User: The target is the Roadblock/LAMTOR2 domain-containing protein from Thermococcus.

Target sequence: MAAVDLVMDKILTDMLEIDGVIGTIVVDKDGLVIESAMKKNLDREAIAGVLHELVSAIKLIGDQFGSGELKEAILEYKNARTFVNPIGADYYLIVIGDSELNLGRMKLELRKVLPKLEEMLY

Starting minibinder sequence: SIPHEVLIKPPDPDPDELAARVKAFLEGYLDLMGGDETVPVILTVRWADGAVMIAILRPLTEEERR

Structure prediction before any mutation:
């Protein structure tokens, strides 16, 4: 395992300490999992695949409206909240959380984490 | 089982194709996250220019199912 992967794994694992965060997944533009951390036994490949379809659809919609690249996507279902944020042009971060996950807190944490992940991937 | 619809804001300029793709995705997400068809799924998307889309997958009401 490369040293960059160990540092990225620590960042993803540390995010699990945020109240309500259940899992964190870094995915490439083709939907393949690069690195992940999970509190629960979730099928990270299935999650990445479903959300890759979302990212693909969002790009088409953005093209139709002339709106540019995805900035963020948030999915809410019962007690679950899922965040999808780009990391540069070629990757994205998925954060899976429960109803305890505070939106404002997560936006602040993402402002810190996304640039770090970008530096590691590029 | 329970029939569902997707509601998209702003309105879809090609509603059958785009709405169908969004609906299929939200149905997949619902199944992945627990499969309770009585609970809506809400998607909020923001693009770089500040545009926002909200899509809601919800079950039809009793009235709508008649």
């Amino acid at each position: 395992m490369a040293a960059v992967d160990l540092v990225m794994d620590k960042i993803l694992t540390d995010m699990l300490e945020i109240d309500g965060v259940i899992g964190t997944i870094v995915v490439d533009k083709d939907g393949l999992v690069i690195e992940s951390a999970m509190k629960k036994n979730l099928d990270r490949e299935a999650i990445a695949g479903v959300l890759h379809e979302l990212v693909s659809a969002i790009k088409l919609i953005g093209d139709q409206f002339g709106s540019g690249e995805l900035k963020e996507a948030i999915l809410e279902y019962k007690n679950a909240r899922t965040f999808v944020n780009p990391i540069g042009a070629d990757y994205y971060l998925i954060v899976i959380g429960d109803s305890e996950l505070n939106l404002g807190r997560m936006k602040l944490e993402l402002r810190k984490v996304l640039p770090k992940l970008e530096e590691m991937l590029y | 089982s329970i029939p569902h619809e997707v509601l998209i804001k702003p309105p879809d300029p090609d509603p059958d194709e785009l709405a169908a793709r969004v609906k299929a995705f939200l149905e997949g997400y619902l199944d992945l996250m627990g499969g309770d068809e009585t609970v809506p799924v809400i998607l909020t998307v923001r693009w770089a220019d500040g545009a926002v889309m909200i899509a809601i997958l919800r079950p039809l009401t009793e009235e709508e199912r008649r």

Reply: All structures and binding effects discussed here are predicted, not measured.

User: What happens when binder Leu32 goes to Pro?

Reply: The variant ranks far worse, so the starting design remains the running best. Leu32, in the binder's first helix, rests against target Ala46, Ile47 and Val50, whereas proline makes no lasting contact. The binder shifts, and its Pro13, Leu18 and Phe25 lose hydrophobic contacts, though Leu18 and Arg21 find new partners. Proline lacks a backbone amide hydrogen, so it probably disturbs the helix as well as removing a useful side chain.

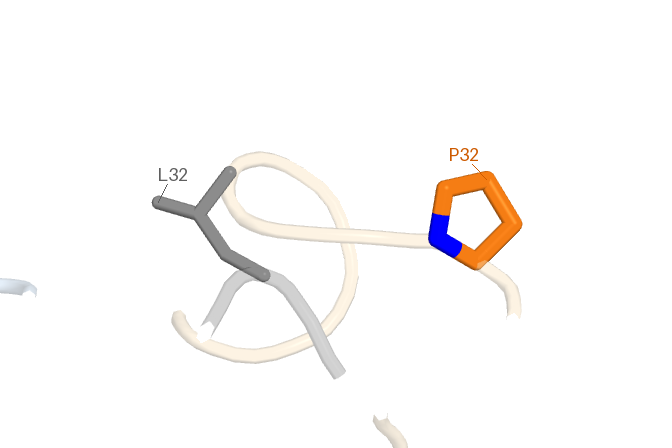
Binder Leu32 to Pro, with the old binder overlaid on the new pose, the old side chain gray and the new orange; target residues, blue elsewhere, are too distant to draw. In every panel, a dashed line is a polar contact in that particular model; a bond that most other predictions lack is treated as absent in the text.

User: What about Phe25 to Ser in the same helix?

Reply: Predicted binding is stronger, and Ser25 enters the running best. Phenylalanine touches target Val50, Leu51, Leu54 and Leu75; serine keeps only Leu54, but hydrogen bonds to its backbone. Binder Arg21 and Asp14 gain hydrogen bonds to target Ser56 and Gln64, respectively, while binder Pro13 moves from target Phe65 to Ile61. The smaller side chain may let the helix settle more favorably.

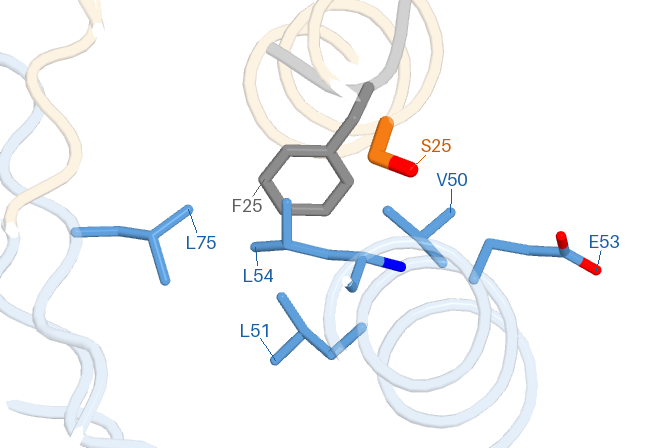
Binder Phe25 to Ser, with target Val50, Leu51, Glu53, Leu54 and Leu75.

User: How do Leu30 to Met, Val39 to Lys and Arg46 to Thr fare together?

Reply: They rank about level with the running best and are not kept. Binder helix position 30 still meets target Tyr77, and loop position 39 still meets Tyr77 and Lys78. On the binder's second strand, Thr46 preserves the backbone hydrogen bonds to target Lys71 and Glu72. It gives up a salt bridge to Glu72 but also removes a positive charge near target Lys107, effects that may offset each other.

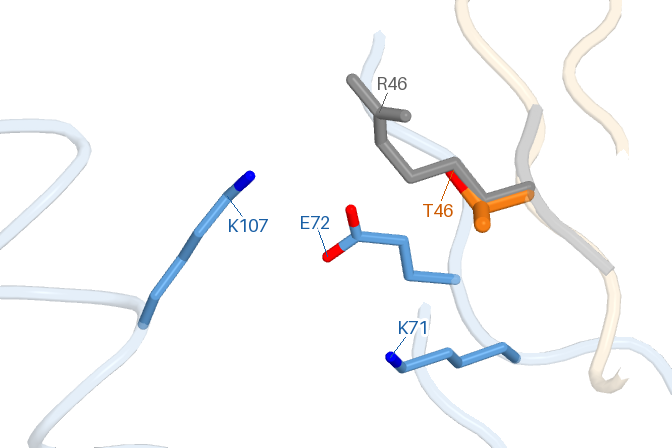
Binder Arg46 to Thr, with target Lys71, Glu72 and Lys107.

User: And binder Leu43 to Lys?

Reply: This is expected to reduce affinity sharply, and leucine stays. Leu43 extends from the second strand onto target Leu54 and Leu75. With lysine, the binder cannot be placed reliably, so its new contacts are unknown. A likely cause is the cost of burying a charge between hydrophobic side chains.

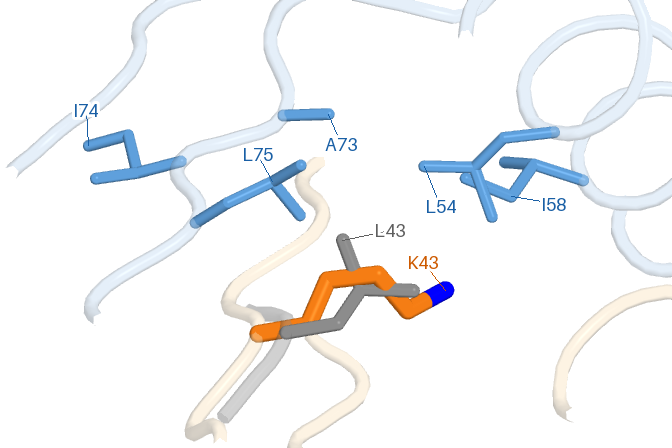
Binder Leu43 to Lys, with target Leu54, Ile58, Ala73, Ile74 and Leu75.

User: What comes of Asp12 to Lys, Asp14 to Val and Leu30 to Met?

Reply: The combination ranks better, and all three carry forward. In the binder loop before the helix, Asp12 has no stable partner, while Lys12 lies against target Phe65 and hydrogen bonds to its backbone. Val14 trades a backbone hydrogen bond to target Gln64 for nonpolar contact with Ile61 and Phe65. Met30 touches target Tyr77 as leucine does. Better coverage of the hydrophobic patch around Phe65 is a plausible explanation, but no replacement is tested alone.

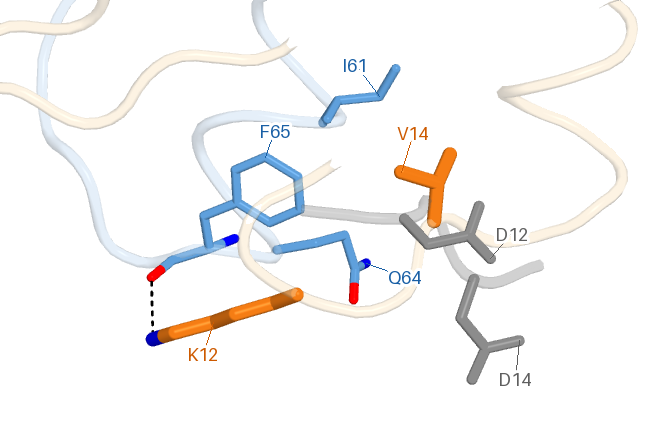
Binder Asp14 to Val and Asp12 to Lys, with target Ile61, Gln64 and Phe65.

User: Does taking that Lys12 to Gln matter?

Reply: Predicted binding is essentially unchanged, so Lys12 remains. Glutamine reproduces both the contact with target Phe65 and the hydrogen bond to its backbone, suggesting that this loop position does not need a positive charge.

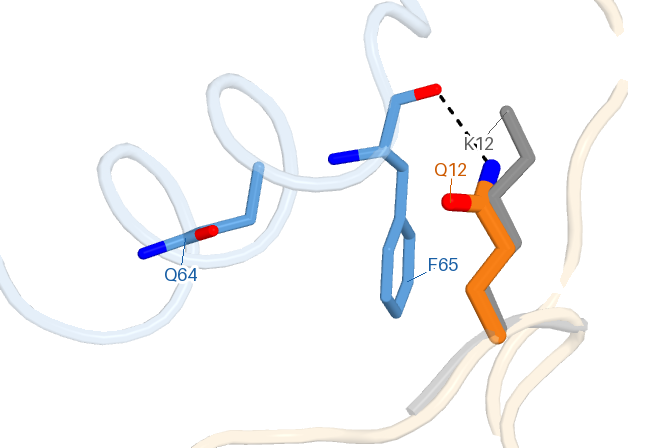
Binder Lys12 to Gln, with target Gln64 and Phe65.

User: What does Pro10 to Ala do in that loop?

Reply: It is expected to enhance affinity and joins the running best. Both proline and alanine touch target Phe65, so the contacts do not explain the gain. Releasing proline's backbone constraint might help the loop fit, but that is conjecture.

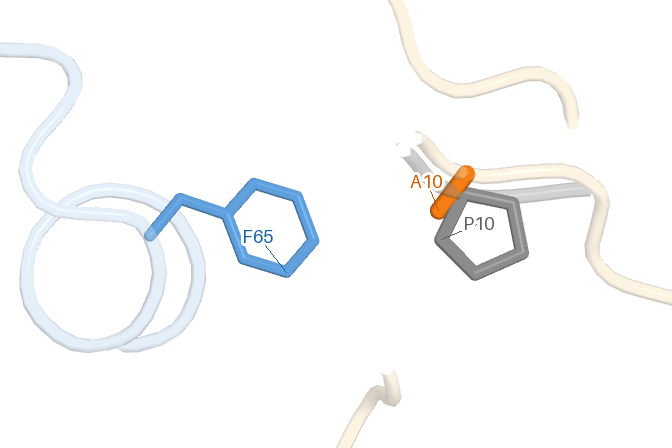
Binder Pro10 to Ala, with target Phe65.

User: How about Tyr29 to Trp, Met33 to Lys and Arg46 to Lys?

Reply: The ranking hardly moves, and none is adopted. Binder Tyr29, in the helix, contacts target Leu75, Tyr77 and Thr82 and hydrogen bonds to Thr82. Tryptophan loses that bond and the Tyr77 contact but reaches target Ile47, Val50 and Leu51, possibly an even trade. Binder Lys33 still lies along target Tyr77, and Lys46 repeats arginine's interactions, including the salt bridge to target Glu72.

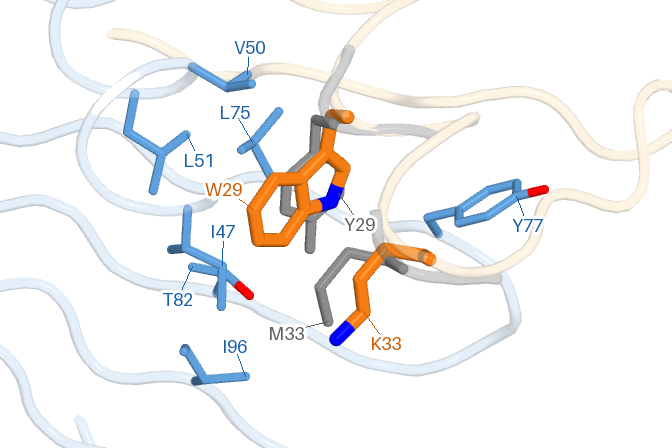
Binder Tyr29 to Trp and Met33 to Lys, with target residues including Ile47, Val50, Tyr77 and Thr82.

User: What is the result of Arg21 to Leu, Asp36 to Lys and Met53 to Arg?

Reply: Predicted binding is much weaker, so the running best stands. In the binder helix, Leu21 still touches target Ala57 but cannot make arginine's hydrogen bond to Ser56. Loop residue Lys36 retains a backbone bond to target Tyr77 but loses contact with Lys78, now a like charge. On the third strand, Met53 leans on target Ile61, whereas arginine only grazes Phe65. Binder Pro11 and Lys12 also lose interactions with Phe65. Any of the replacements could contribute to the drop.

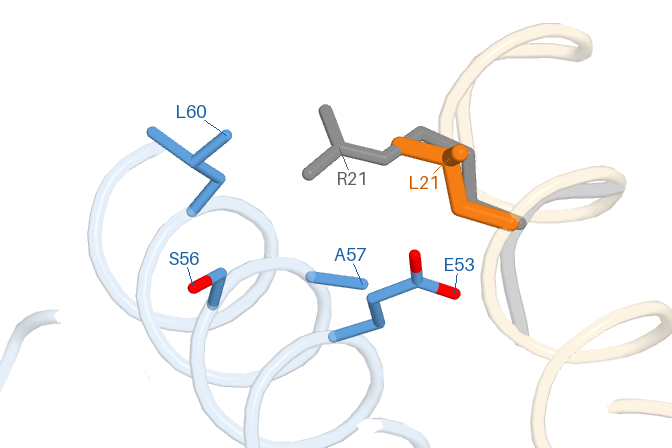
Binder Arg21 to Leu, with target Glu53, Ser56, Ala57 and Leu60.

User: Where does binder Trp47 to Phe land?

Reply: It ranks about the same, and tryptophan is retained. This second-strand residue nestles among target Ile58, Ile61, Gly62, Phe65, Ser67 and Leu70, hydrogen bonding to the Ile58 backbone. Phenylalanine loses that bond, along with Ile61 and Leu70, but holds the rest. A smaller aromatic ring appears sufficient here.

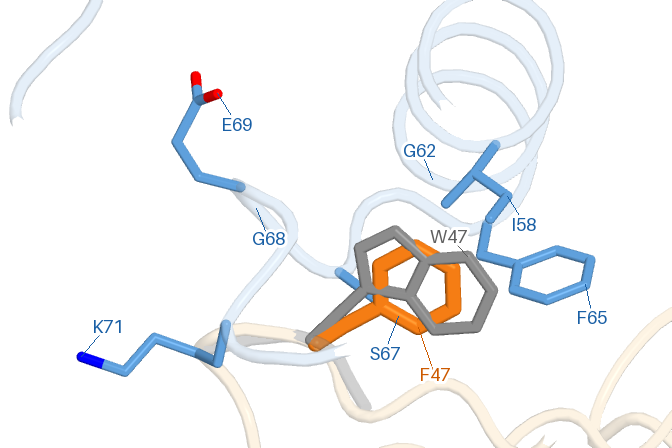
Binder Trp47 to Phe, with target residues including Ile58, Gly62, Phe65 and Ser67.

User: And Tyr29 to Arg?

Reply: Expected affinity is similar, and Tyr29 stays. Arginine leaves target Leu75, Tyr77 and Thr82 for Val50. Nearby contacts rearrange: binder Met33 reaches target Ile47 and Val50, and backbone bonding to target Tyr77 passes from binder Gly35 and Asp36 to Leu26. These adjustments may compensate for the missing ring.

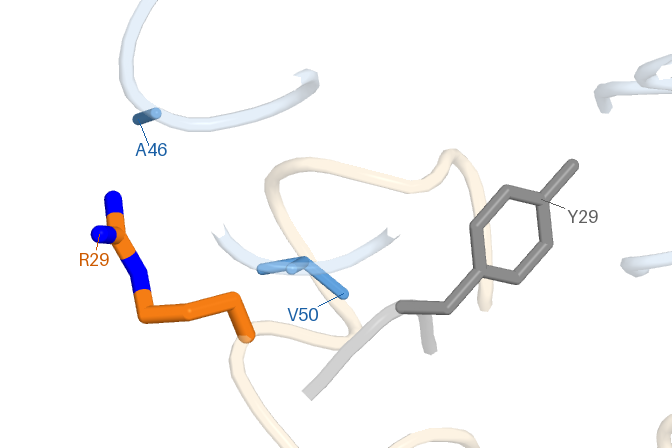
Binder Tyr29 to Arg, with the old binder overlaid on the new pose beside target Ala46 and Val50.

User: What follows from Val39 to Ala, Ile42 to Val and Arg46 to Thr?

Reply: The variant roughly ties with the running best and is set aside. Binder Ala39 still reaches target Tyr77 and Lys78. Strand residues Val42 and Thr46 preserve the backbone pairing, with target Glu76 and with Lys71 and Glu72 respectively, which probably explains their tolerance. The salt bridge to Glu72 disappears, while binder Asp36 gains one to target Lys78.

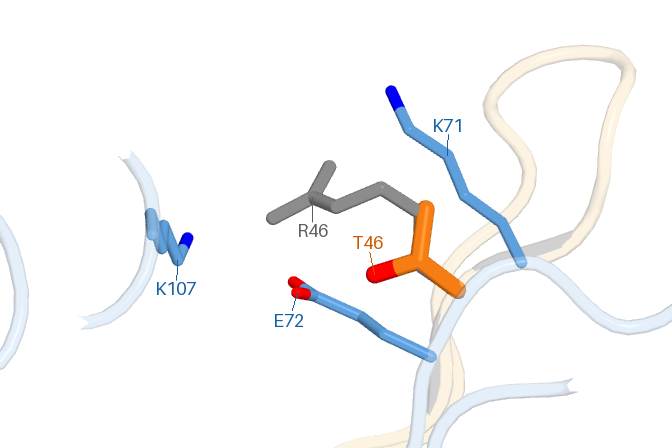
Binder Arg46 to Thr, beside target Lys71, Glu72 and Lys107.

User: What about Lys9 to Glu and Glu17 to Arg, together with Val39 to Ala?

Reply: There is no appreciable change in predicted binding, and nothing carries forward. Binder position 9, on the first strand, has no persistent target contact with either charge, and helix residue Arg17 merely brushes target Gln64. Both charge reversals seem too peripheral to matter. Ala39 keeps valine's partners, and the salt bridge from binder Asp36 to target Lys78 appears again.

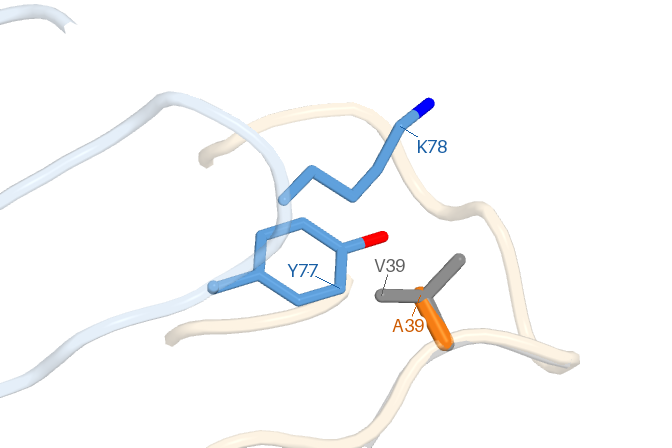
Binder Val39 to Ala, with target Tyr77 and Lys78.

User: How does Val39 to Met compare?

Reply: It ranks alongside the running best, which keeps valine. The longer side chain meets the same target residues, Tyr77 and Lys78. Since alanine and lysine do too, this binder loop position appears fairly indifferent to size and charge.

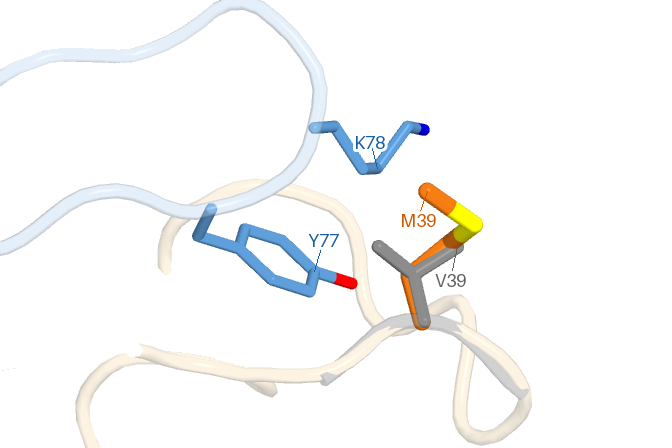
Binder Val39 to Met, with target Tyr77 and Lys78.

User: What happens with Leu43 to His, Thr44 to Leu and Trp47 to Gln?

Reply: These second-strand replacements are expected to reduce affinity greatly and are dropped. Binder His43 keeps target Leu75 but loses Leu54, while Leu44 maintains the backbone pairing with target Ile74. Of tryptophan's broad set of target partners, Gln47 retains only Ser67. Putting polar groups at two hydrophobic anchors is the likely problem, consistent with Leu43 to Lys, though the individual effects cannot be separated.

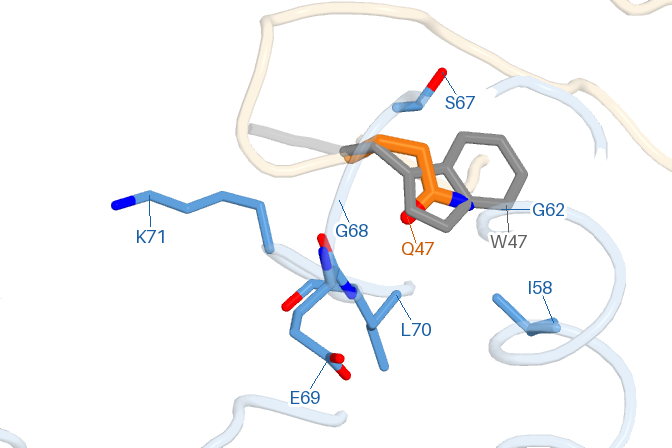
Binder Trp47 to Gln, with target residues including Ile58, Gly62, Ser67 and Leu70.

User: And Met30 to Gln in the binder helix?

Reply: Predicted binding holds steady, and Met30 remains. Glutamine sits against target Tyr77 just as methionine does, so this contact apparently accepts a polar side chain of similar length.

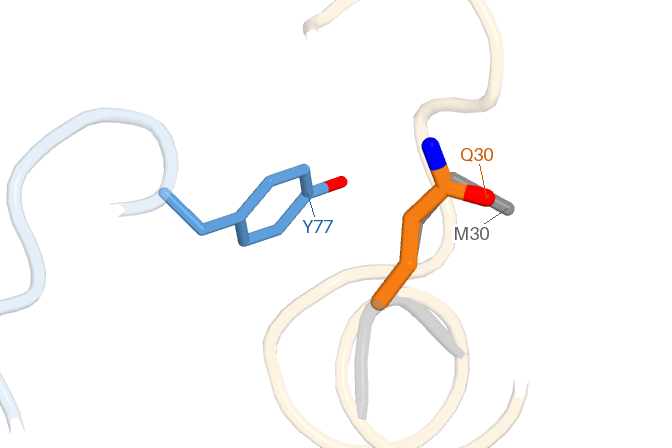
Binder Met30 to Gln, with target Tyr77.

User: How do Met30 to Arg, Met33 to Phe and Val39 to Ala perform?

Reply: Together they rank about the same, leaving the running best in place. All three binder positions keep touching target Tyr77. Phe33 also extends from the helix to target Ala80 and Ile96, and binder Asp36 forms its salt bridge with target Lys78. The contacts do not show why these additions bring no net benefit.

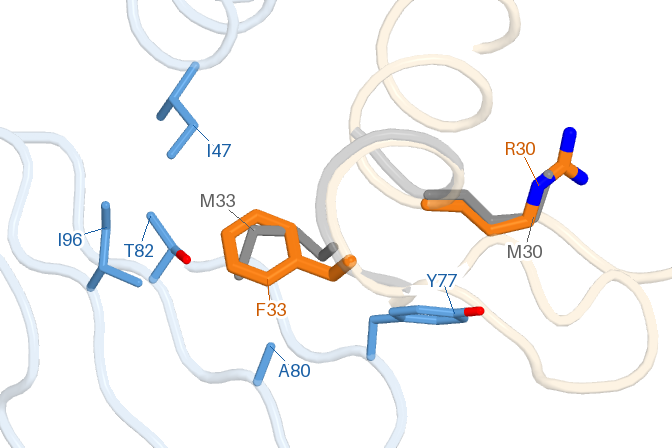
Binder Met33 to Phe and Met30 to Arg, with target Ile47, Tyr77, Ala80, Thr82 and Ile96.

User: What do Lys12 to Leu, Leu18 to Glu and Gly28 to Lys give?

Reply: Expected affinity is much as before, and they are not retained. Binder Leu12 stays against target Phe65 without the hydrogen bond. In the helix, Glu18 keeps target Ile61 but loses Leu60, while Lys28 makes fuller contact with target Val50 than glycine does. Binder Tyr29 also loses touch with target Tyr77. The gain and losses may balance, or each may be minor.

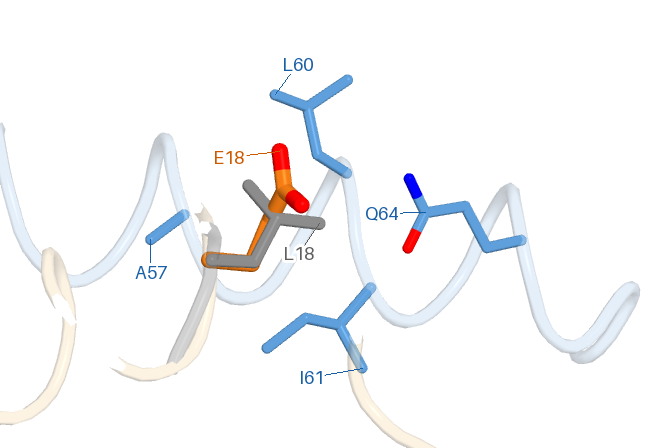
Binder Leu18 to Glu, with target Ala57, Leu60, Ile61 and Gln64.

User: What about Asp36 to Gly, Ile42 to Tyr and Ala48 to Pro?

Reply: The variant ranks about even, so the running best is unchanged. Binder Gly36 and Tyr42 preserve backbone bonds to target Tyr77 and Glu76, respectively, although glycine loses Lys78. In the loop after the second strand, Pro48 gives up alanine's backbone bonds to target Ser67 and Glu69 and rests against Glu69 and Lys71. Binder Arg21 and Trp47 lose hydrogen bonds too. Why these losses cost so little is unclear from the contacts.

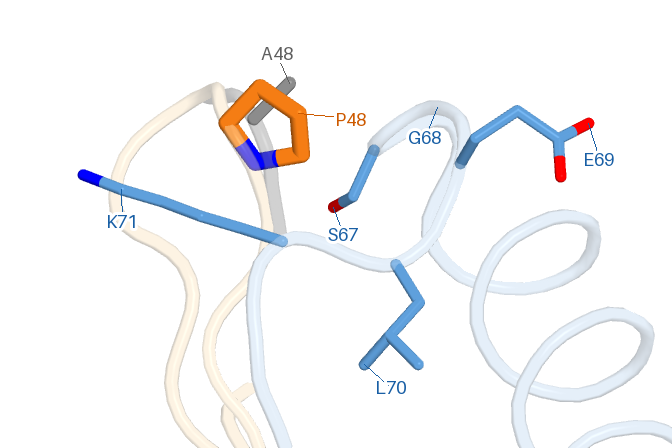
Binder Ala48 to Pro, with target Ser67, Gly68, Glu69, Leu70 and Lys71.

User: Which design is best overall?

Reply: It is the one carrying Pro10 to Ala, Asp12 to Lys, Asp14 to Val, Phe25 to Ser and Leu30 to Met. It ranks far better than the start, and its interface is predicted with confidence.

Its sequence is: SIPHEVLIKAPKPVPDELAARVKASLEGYMDLMGGDETVPVILTVRWADGAVMIAILRPLTEEERR

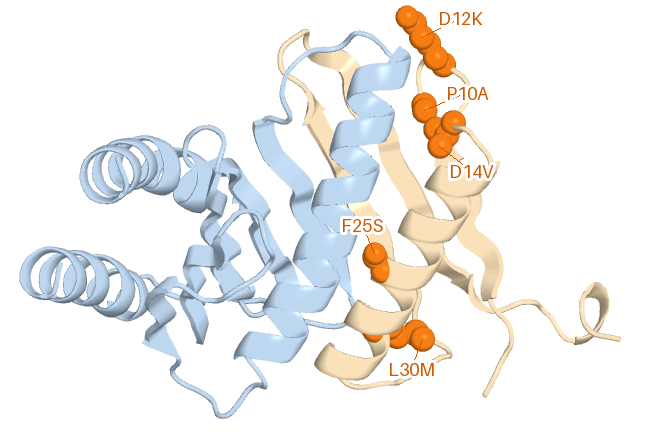
The whole final complex, with the target pale blue, the binder pale orange and side chains that differ from the start as orange spheres.

User: What does this target want from a binder?

Reply: The predictions favor a binder strand, residues 42 to 46, that pairs backbone to backbone with target Lys71 to Glu76. Its apparent anchors are leucine at binder position 43, against target Leu54 and Leu75, and tryptophan or phenylalanine at 47, near target Ile58 and Phe65.

On the binder helix, they favor small, hydrogen-bonding serine over phenylalanine at 25, and Leu32 against target Ala46, Ile47 and Val50. The preceding loop does best covering target Phe65, with alanine at 10, a residue such as lysine or glutamine at 12, and nonpolar valine at 14. Binder positions 29, 30, 33, 39, 42 and 46 tolerate varied side chains, and extra contacts there do not necessarily improve the ranking.

The predictions argue against proline at binder position 32, lysine at 43, and probably polar residues at 43 and 47 together. They also disfavor combining Arg21 to Leu, Asp36 to Lys and Met53 to Arg, without showing which matters most.